A phenylalanine sits in a loop of the target, an S1 motif domain-containing protein, with a proline beside it and charged residues on the nearby strands. The binder facing this site is a helical minibinder of 87 residues.

Target sequence: MSEYCWPEDGERLAERAREAWTATIEALPLGTSVTGEVVGRQPFGVFVRIDGVPDAVGLAEVTAMPSDASLPAVGDTLVGEVMGYADHNHQVRIRLVG

Starting binder sequence: SRRLTYEELVERLLQTIEELAKINPKVAEEFKRKFLSMVREGKIPYEEFEDMVRRGPALVKREGKTSSEEELMEIVDSLLAAAFMSQ

Predicted structure:
Amino acid sequence: MSEYCWPEDGERLAERAREAWTATIEALPLGTSVTGEVVGRQPFGVFVRIDGVPDAVGLAEVTAMPSDASLPAVGDTLVGEVMGYADHNHQVRIRLVG
Amino acid sequence: SRRLTYEELVERLLQTIEELAKINPKVAEEFKRKFLSMVREGKIPYEEFEDMVRRGPALVKREGKTSSEEELMEIVDSLLAAAFMSQ
């Protein structure tokens, strides 16, 4: 079982996500297929650095996973789809594919 | 679906805590204590509270019966920290 950790330099990542938020939404319409790398792992989901949109912060939450699915480990690559936006904390909500 | 009121969010979170209490009453009591402390110290912003309320049932379902007391406390702390850190 992989350890839980927050993304490294989380405050800086959050600041960049806020500054780039409009551009991120424009680059990542709902339903867009994305690839990325897990940069943080918490019981509620994994934080994702999205390929091609490096200022964005993705979150793949457990609420969109089967209850028996294991969370990916930090450093894993993943494929997902943009399923929503959390304007309050500037996070792109991702549904994991496969 | 319509947006829940703040009072409905409080009720939903208390329901989640009640479900956890059926599995681990000590962890549920600490969850309730920490949550109420956050409420007394200041309002939890609506969107952060909504995230907490939405995530809670999924976490209890996934981890409640299979995680140790220490692991459950880590999960509770993670849930509360996410709401706090988003401010």

Every structure here, and every gain, loss or tie in binding, is computed rather than measured. Each mutant is made from the current lead, the best design up to that point, and is compared with it.

If R55L/E63Y is applied to the starting binder, predicted binding goes up sharply. In helix 3, R55 lies against target F44 and forms a salt bridge with target E61; leucine touches both without the charge. E63 has no stable partner, whereas tyrosine rests on target P43 and hydrogen-bonds to its backbone. Elsewhere, binder K61 leaves target S67 and binder M85 leaves target W6. More nonpolar cover for the target's P43–F44 loop may explain the gain, though neither substitution can be credited alone. This mutant becomes the current lead.

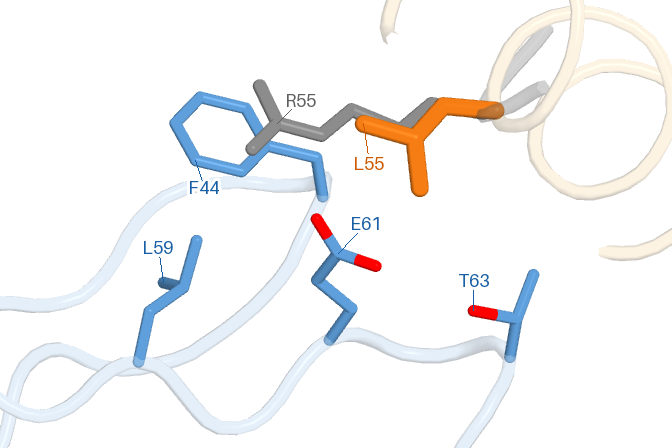
R55L, with the old side chain in gray, the new one in orange and target F44, L59, E61 and T63 in blue. Each close-up shows one of several predicted models, with close polar atoms joined by dashes; the description keeps to bonds found in a majority of the models.

For L59V, the computed result is essentially unaltered binding. Binder L59, in helix 3, reaches target P43 and F44. The shorter valine keeps only F44, while binder M85 regains target W6. The contact with the proline seems dispensable at this position, and the lead keeps leucine.

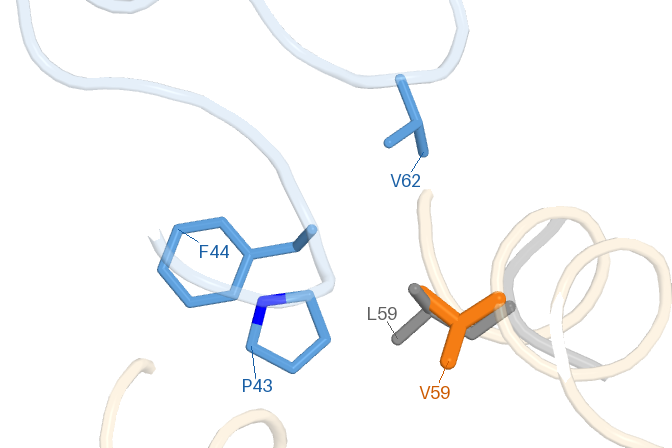
Binder L59V beside target P43, F44 and V62.

When S78D is introduced into the current lead, predicted binding is greatly weakened. S78, in helix 4, hydrogen-bonds to target Q42 and fits against P43, but aspartate only grazes those residues and F44. A carboxylate is larger than a hydroxyl and costlier to strip of water, which probably makes it a poor match for this close approach. Serine stays.

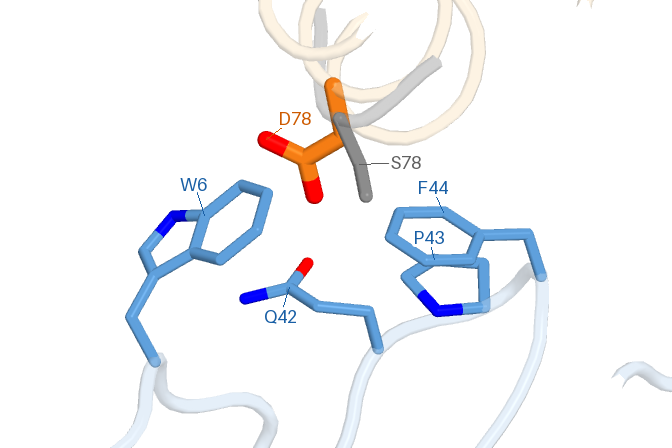
S78D with target W6, Q42, P43 and F44.

Taken on its own, R54V appears binding-neutral in the prediction. The helix 3 arginine pairs with target E61 but also sits near the positive charge of target R93. Valine has neither interaction and only brushes target T63, and binder D51 loses its hydrogen bond to target H88. The lost attraction and the relieved repulsion may roughly cancel. The lead is unchanged.

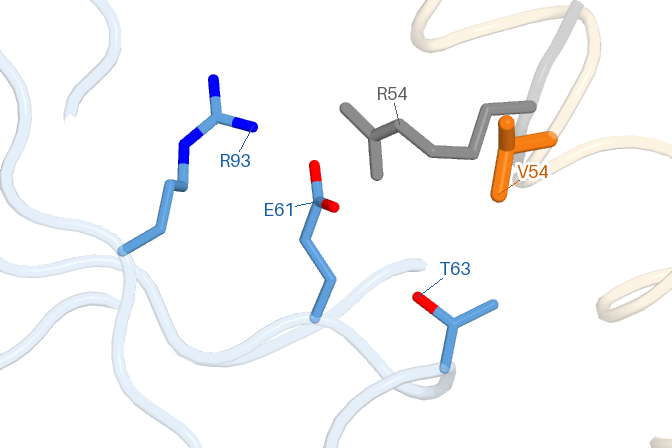
R54V alongside target E61, T63 and R93.

Modelling suggests that I75L hinders recognition of the target. Isoleucine and leucine both meet target P43 from helix 4, so the contacts do not explain the loss. Isoleucine branches closer to the backbone and may fit the proline ring better. It is retained.

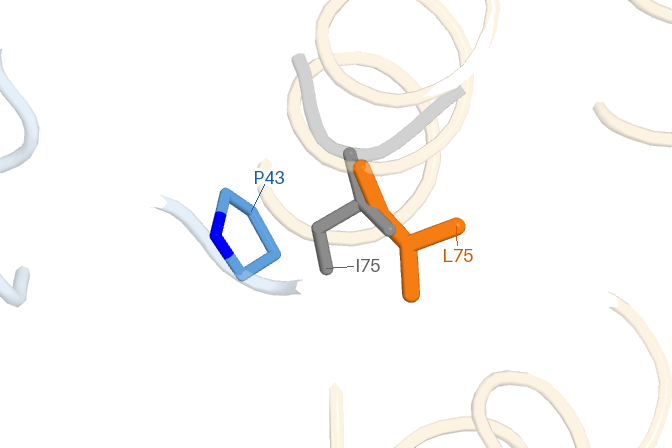
I75L next to target P43.

The predicted verdict on E48K/A58K is destabilizing for binding. In helix 3, E48 leans on target H88, while K48 hydrogen-bonds to target N89 instead. A58 scarcely reaches target V62 and T63, and K58 makes fuller contact with T63. The new contacts apparently do not repay the loss at H88 or the added positive charge, but the two substitutions cannot be separated. Neither is kept.

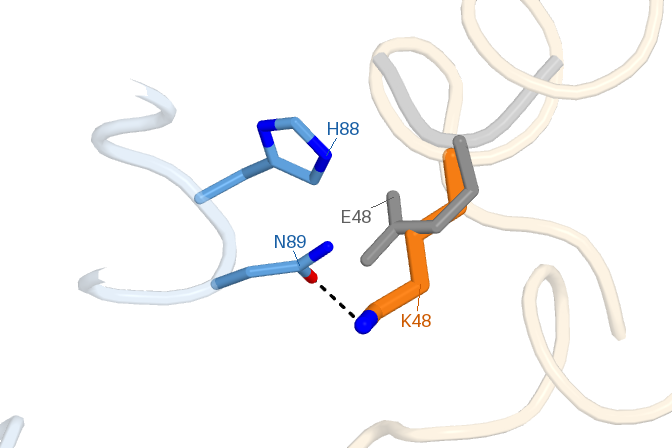
E48K with target H88 and N89.

If I75W is applied to the binder, binding is expected to go down. Tryptophan still touches target P43 and binder M85 picks up target W6, but binder L59 loses its contact with P43. Together with I75L, this suggests that position 75 depends on shape, and that being hydrophobic is not enough. The lead keeps isoleucine.

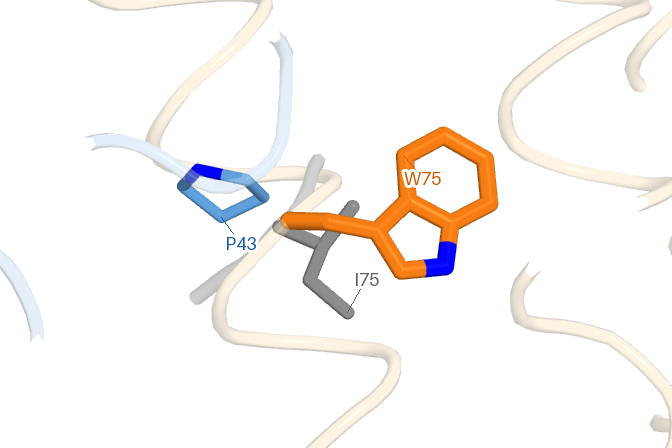
I75W beside target P43.

For D51K/A58V, the computation gives weaker binding. D51, in helix 3, forms a salt bridge with target R93 and a hydrogen bond with H88, despite lying near the negative E61. Lysine gives up both bonds and only skims target L59 and E61. Meanwhile V58 settles against target T63, binder E48 gains a hydrogen bond to target N89, and binder L59 comes off target P43. Losing the pairing with R93 is a plausible cause, although A58V may contribute. The pair is dropped.

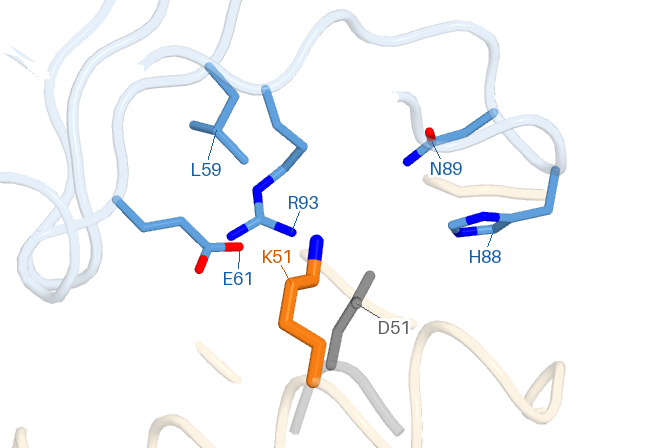
D51K among target L59, E61, H88, N89 and R93.

When R62V is introduced into the current lead, modelled binding is much weaker. From helix 3, the arginine lies along target V62 and hydrogen-bonds to the backbone of target A69. Valine holds no lasting contact there, and the return of binder M85 to target W6 does not compensate. The position seems to need arginine's reach and its ability to donate hydrogen bonds, so R62 stays.

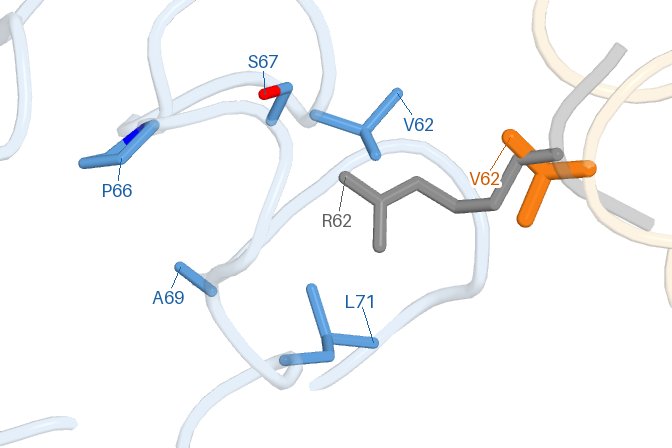
Binder R62V with target V62, P66, S67, A69 and L71.

Taken on its own, L55K is predicted to disfavor binding. Lysine keeps the contact with target F44 and forms a salt bridge with E61, as the starting arginine does, while binder D51 loses its hydrogen bond to target H88. That bond also disappears in the neutral R54V mutant, so it is an unlikely sole cause. More probably, the salt bridge does not repay the cost of partly burying a charge beside the aromatic ring. Leucine remains.

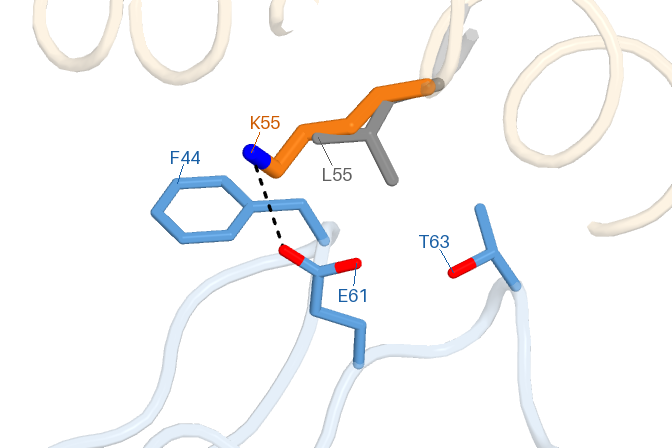
L55K near target F44, E61 and T63.

The model suggests that M73I does not affect recognition of the target. Neither side chain at this helix 4 position engages the target consistently. Binder S78 trades its hydrogen bond to target Q42 for contact with F44, which hints that the S78D penalty involves more than losing that bond. The substitution is not carried forward.

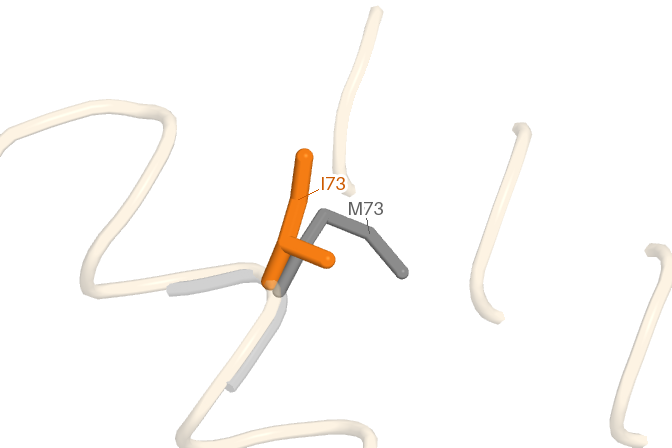
M73I, with no target residue close enough to be drawn.

The computed verdict on E74K is neutral for binding. E74, in helix 4, rests against target Y4, and lysine finds no regular partner. Since both the charge reversal and the lost contact are tolerated, this position is probably peripheral. The lead keeps glutamate.

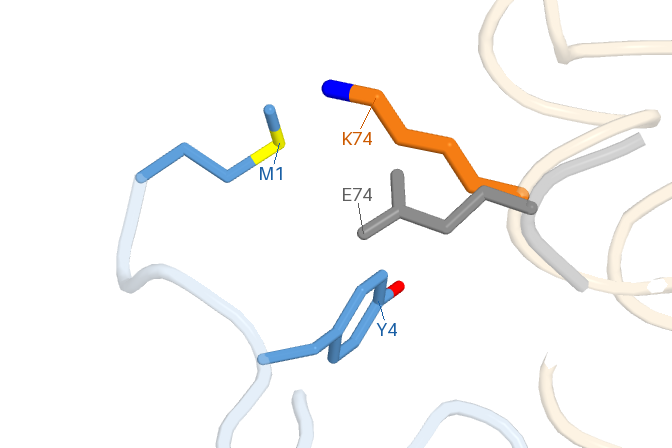
E74K with target M1 and Y4.

If L59W is applied to the binder, predicted binding drops steeply. Leucine touches target P43 and F44, yet the much larger tryptophan keeps no stable hold on the target. The surrounding contacts shift: binder L55 moves from target F44 to T63, binder R62 meets target L71, and binder L79 meets F44. With valine tolerated here, the likely explanation is that the indole ring is too bulky and forces the interface to rearrange. L59 is retained.

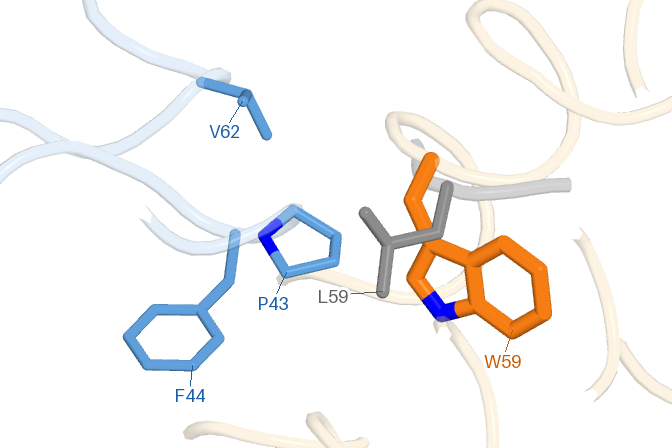
Binder L59W beside target P43, F44 and V62.

For L55E, the computed result is far weaker binding. Leucine contacts target F44 and E61, but the mutant cannot be placed reliably on the target, so its contacts are unknown. A glutamate would presumably pay the same burial cost as lysine and be repelled by E61 as well, which fits the larger loss. The lead again keeps leucine.

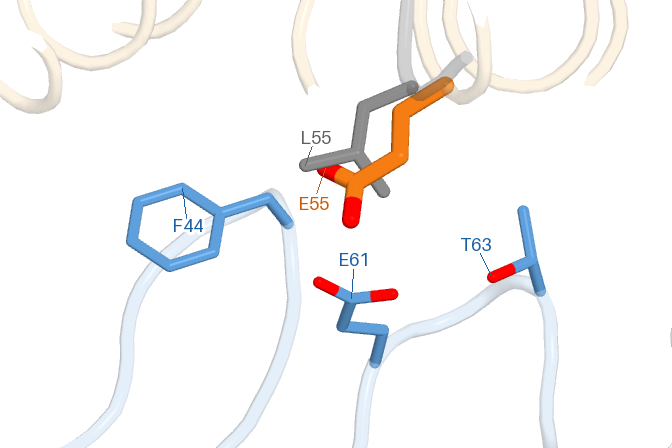
L55E laid onto the earlier design's pose, with target F44, E61 and T63.

When D51E/E71W is introduced into the current lead, binding is predicted to weaken severely. E51 has the same partners as aspartate, bonding to target H88 and R93 and sitting near E61. In helix 4, E71 has no settled contact, whereas tryptophan lies against target M1 and Y4. Binder L59 loses target P43. These contacts do not account for so large a drop or show which substitution is responsible, and neither is adopted.

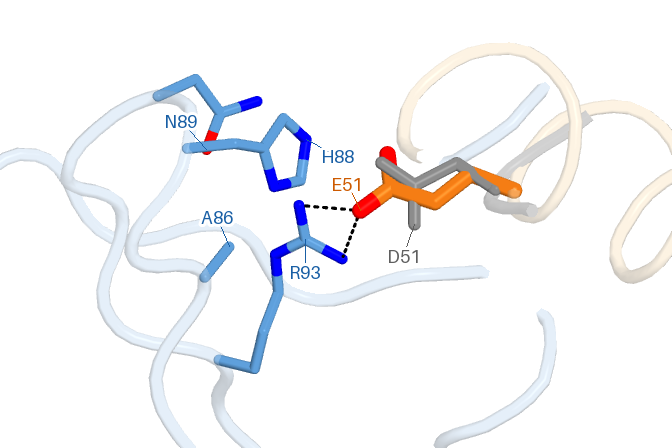
D51E with target A86, H88, N89 and R93.

Taken on its own, A82R appears to favor binding in the model. A82 touches target F44 from helix 4. Arginine preserves that contact and adds a salt bridge to target E61, although it also approaches the like-charged R93. Some contacts lapse: binder D51 no longer hydrogen-bonds to target H88, binder L55 leaves F44, and binder L59 leaves P43. The long side chain seems to outweigh these costs by laying its nonpolar stem on the ring while its charged tip reaches the glutamate. This mutant becomes the current lead.

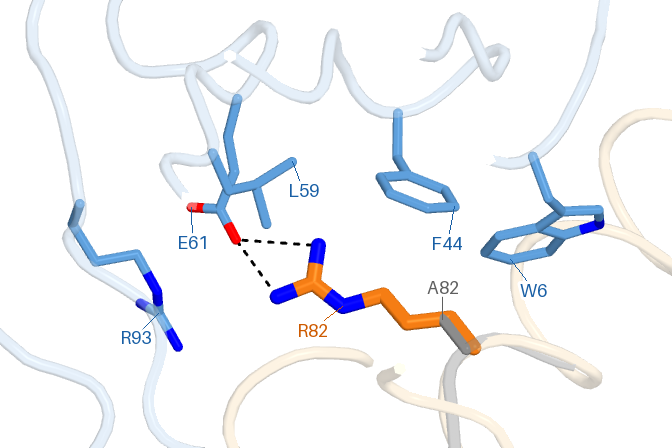
A82R among target W6, F44, L59, E61 and R93.

Modelling suggests that E74K, now made in the lead carrying R82, leaves recognition of the target about the same. As before, glutamate's contact with target Y4 goes and lysine puts nothing in its place. The agreement across both backgrounds supports a minor role for the position, and E74 stays.

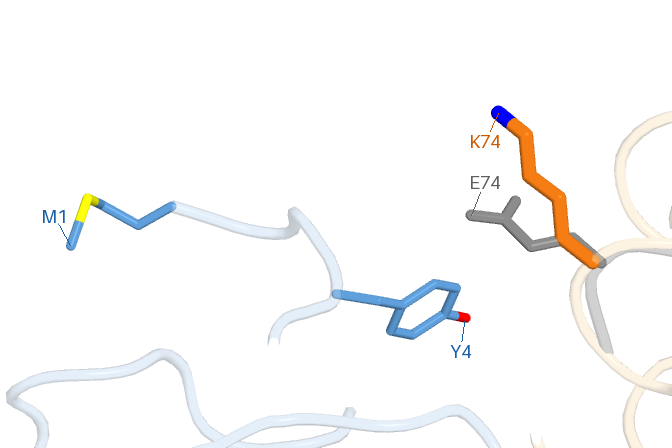
E74K alongside target M1 and Y4.

The predicted verdict on S86L is stabilizing for binding. S86, in the loop at the binder's C-terminal end, makes only glancing contact with target N89. Leucine nestles into a patch formed by target W6, P7, G10, L13 and F47. Covering this largely nonpolar surface, which the small polar serine leaves unused, is the likely source of the gain. The substitution is kept.

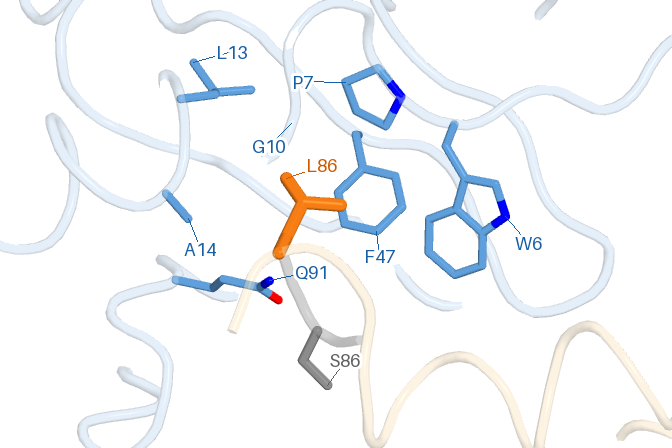
S86L with target W6, P7, G10, L13, A14, F47 and Q91.

The best design overall is R55L/E63Y/A82R/S86L. It is predicted to bind far better than the starting design, and its interface is modelled with confidence.

Final binder sequence: SRRLTYEELVERLLQTIEELAKINPKVAEEFKRKFLSMVREGKIPYEEFEDMVRLGPALVKRYGKTSSEEELMEIVDSLLARAFMLQ

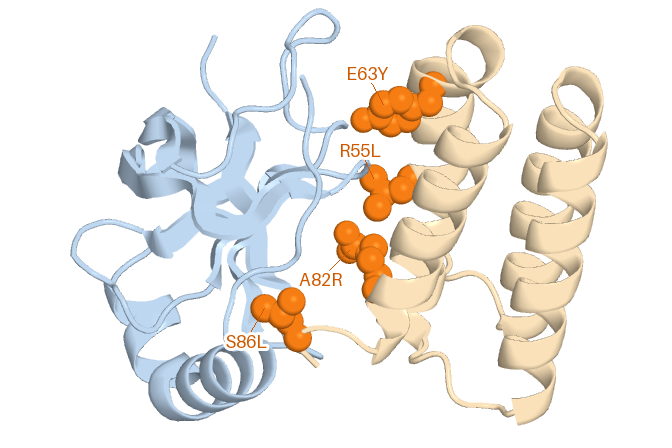
The whole final complex, with the target in pale blue, the binder in pale orange and the side chains that differ from the start as orange spheres.

The predictions favor a binder that surrounds the target's P43–F44 loop with closely fitting, mostly uncharged side chains. On the binder, that means leucine at 55, leucine or valine at 59, isoleucine at 75 and a small serine at 78. Tyrosine at 63 adds a hydrogen bond to the loop's backbone, though its benefit is seen only together with L55. Leucine at 86 extends the nonpolar contact to the patch around target W6, L13 and F47.

Among charged binder residues, the predictions favor arginine at 62, reaching the backbone of target A69, and arginine at 82, spanning target F44 and E61. Aspartate at 51, opposite target R93, looks worth keeping, as do E48 and A58, but the evidence for these comes only from double mutants. Binder positions 54, 73 and 74 tolerate the substitutions tried. The changes to avoid, on predicted binding, are lysine or glutamate at 55, tryptophan at 59, valine at 62, leucine or tryptophan at 75, and aspartate at 78.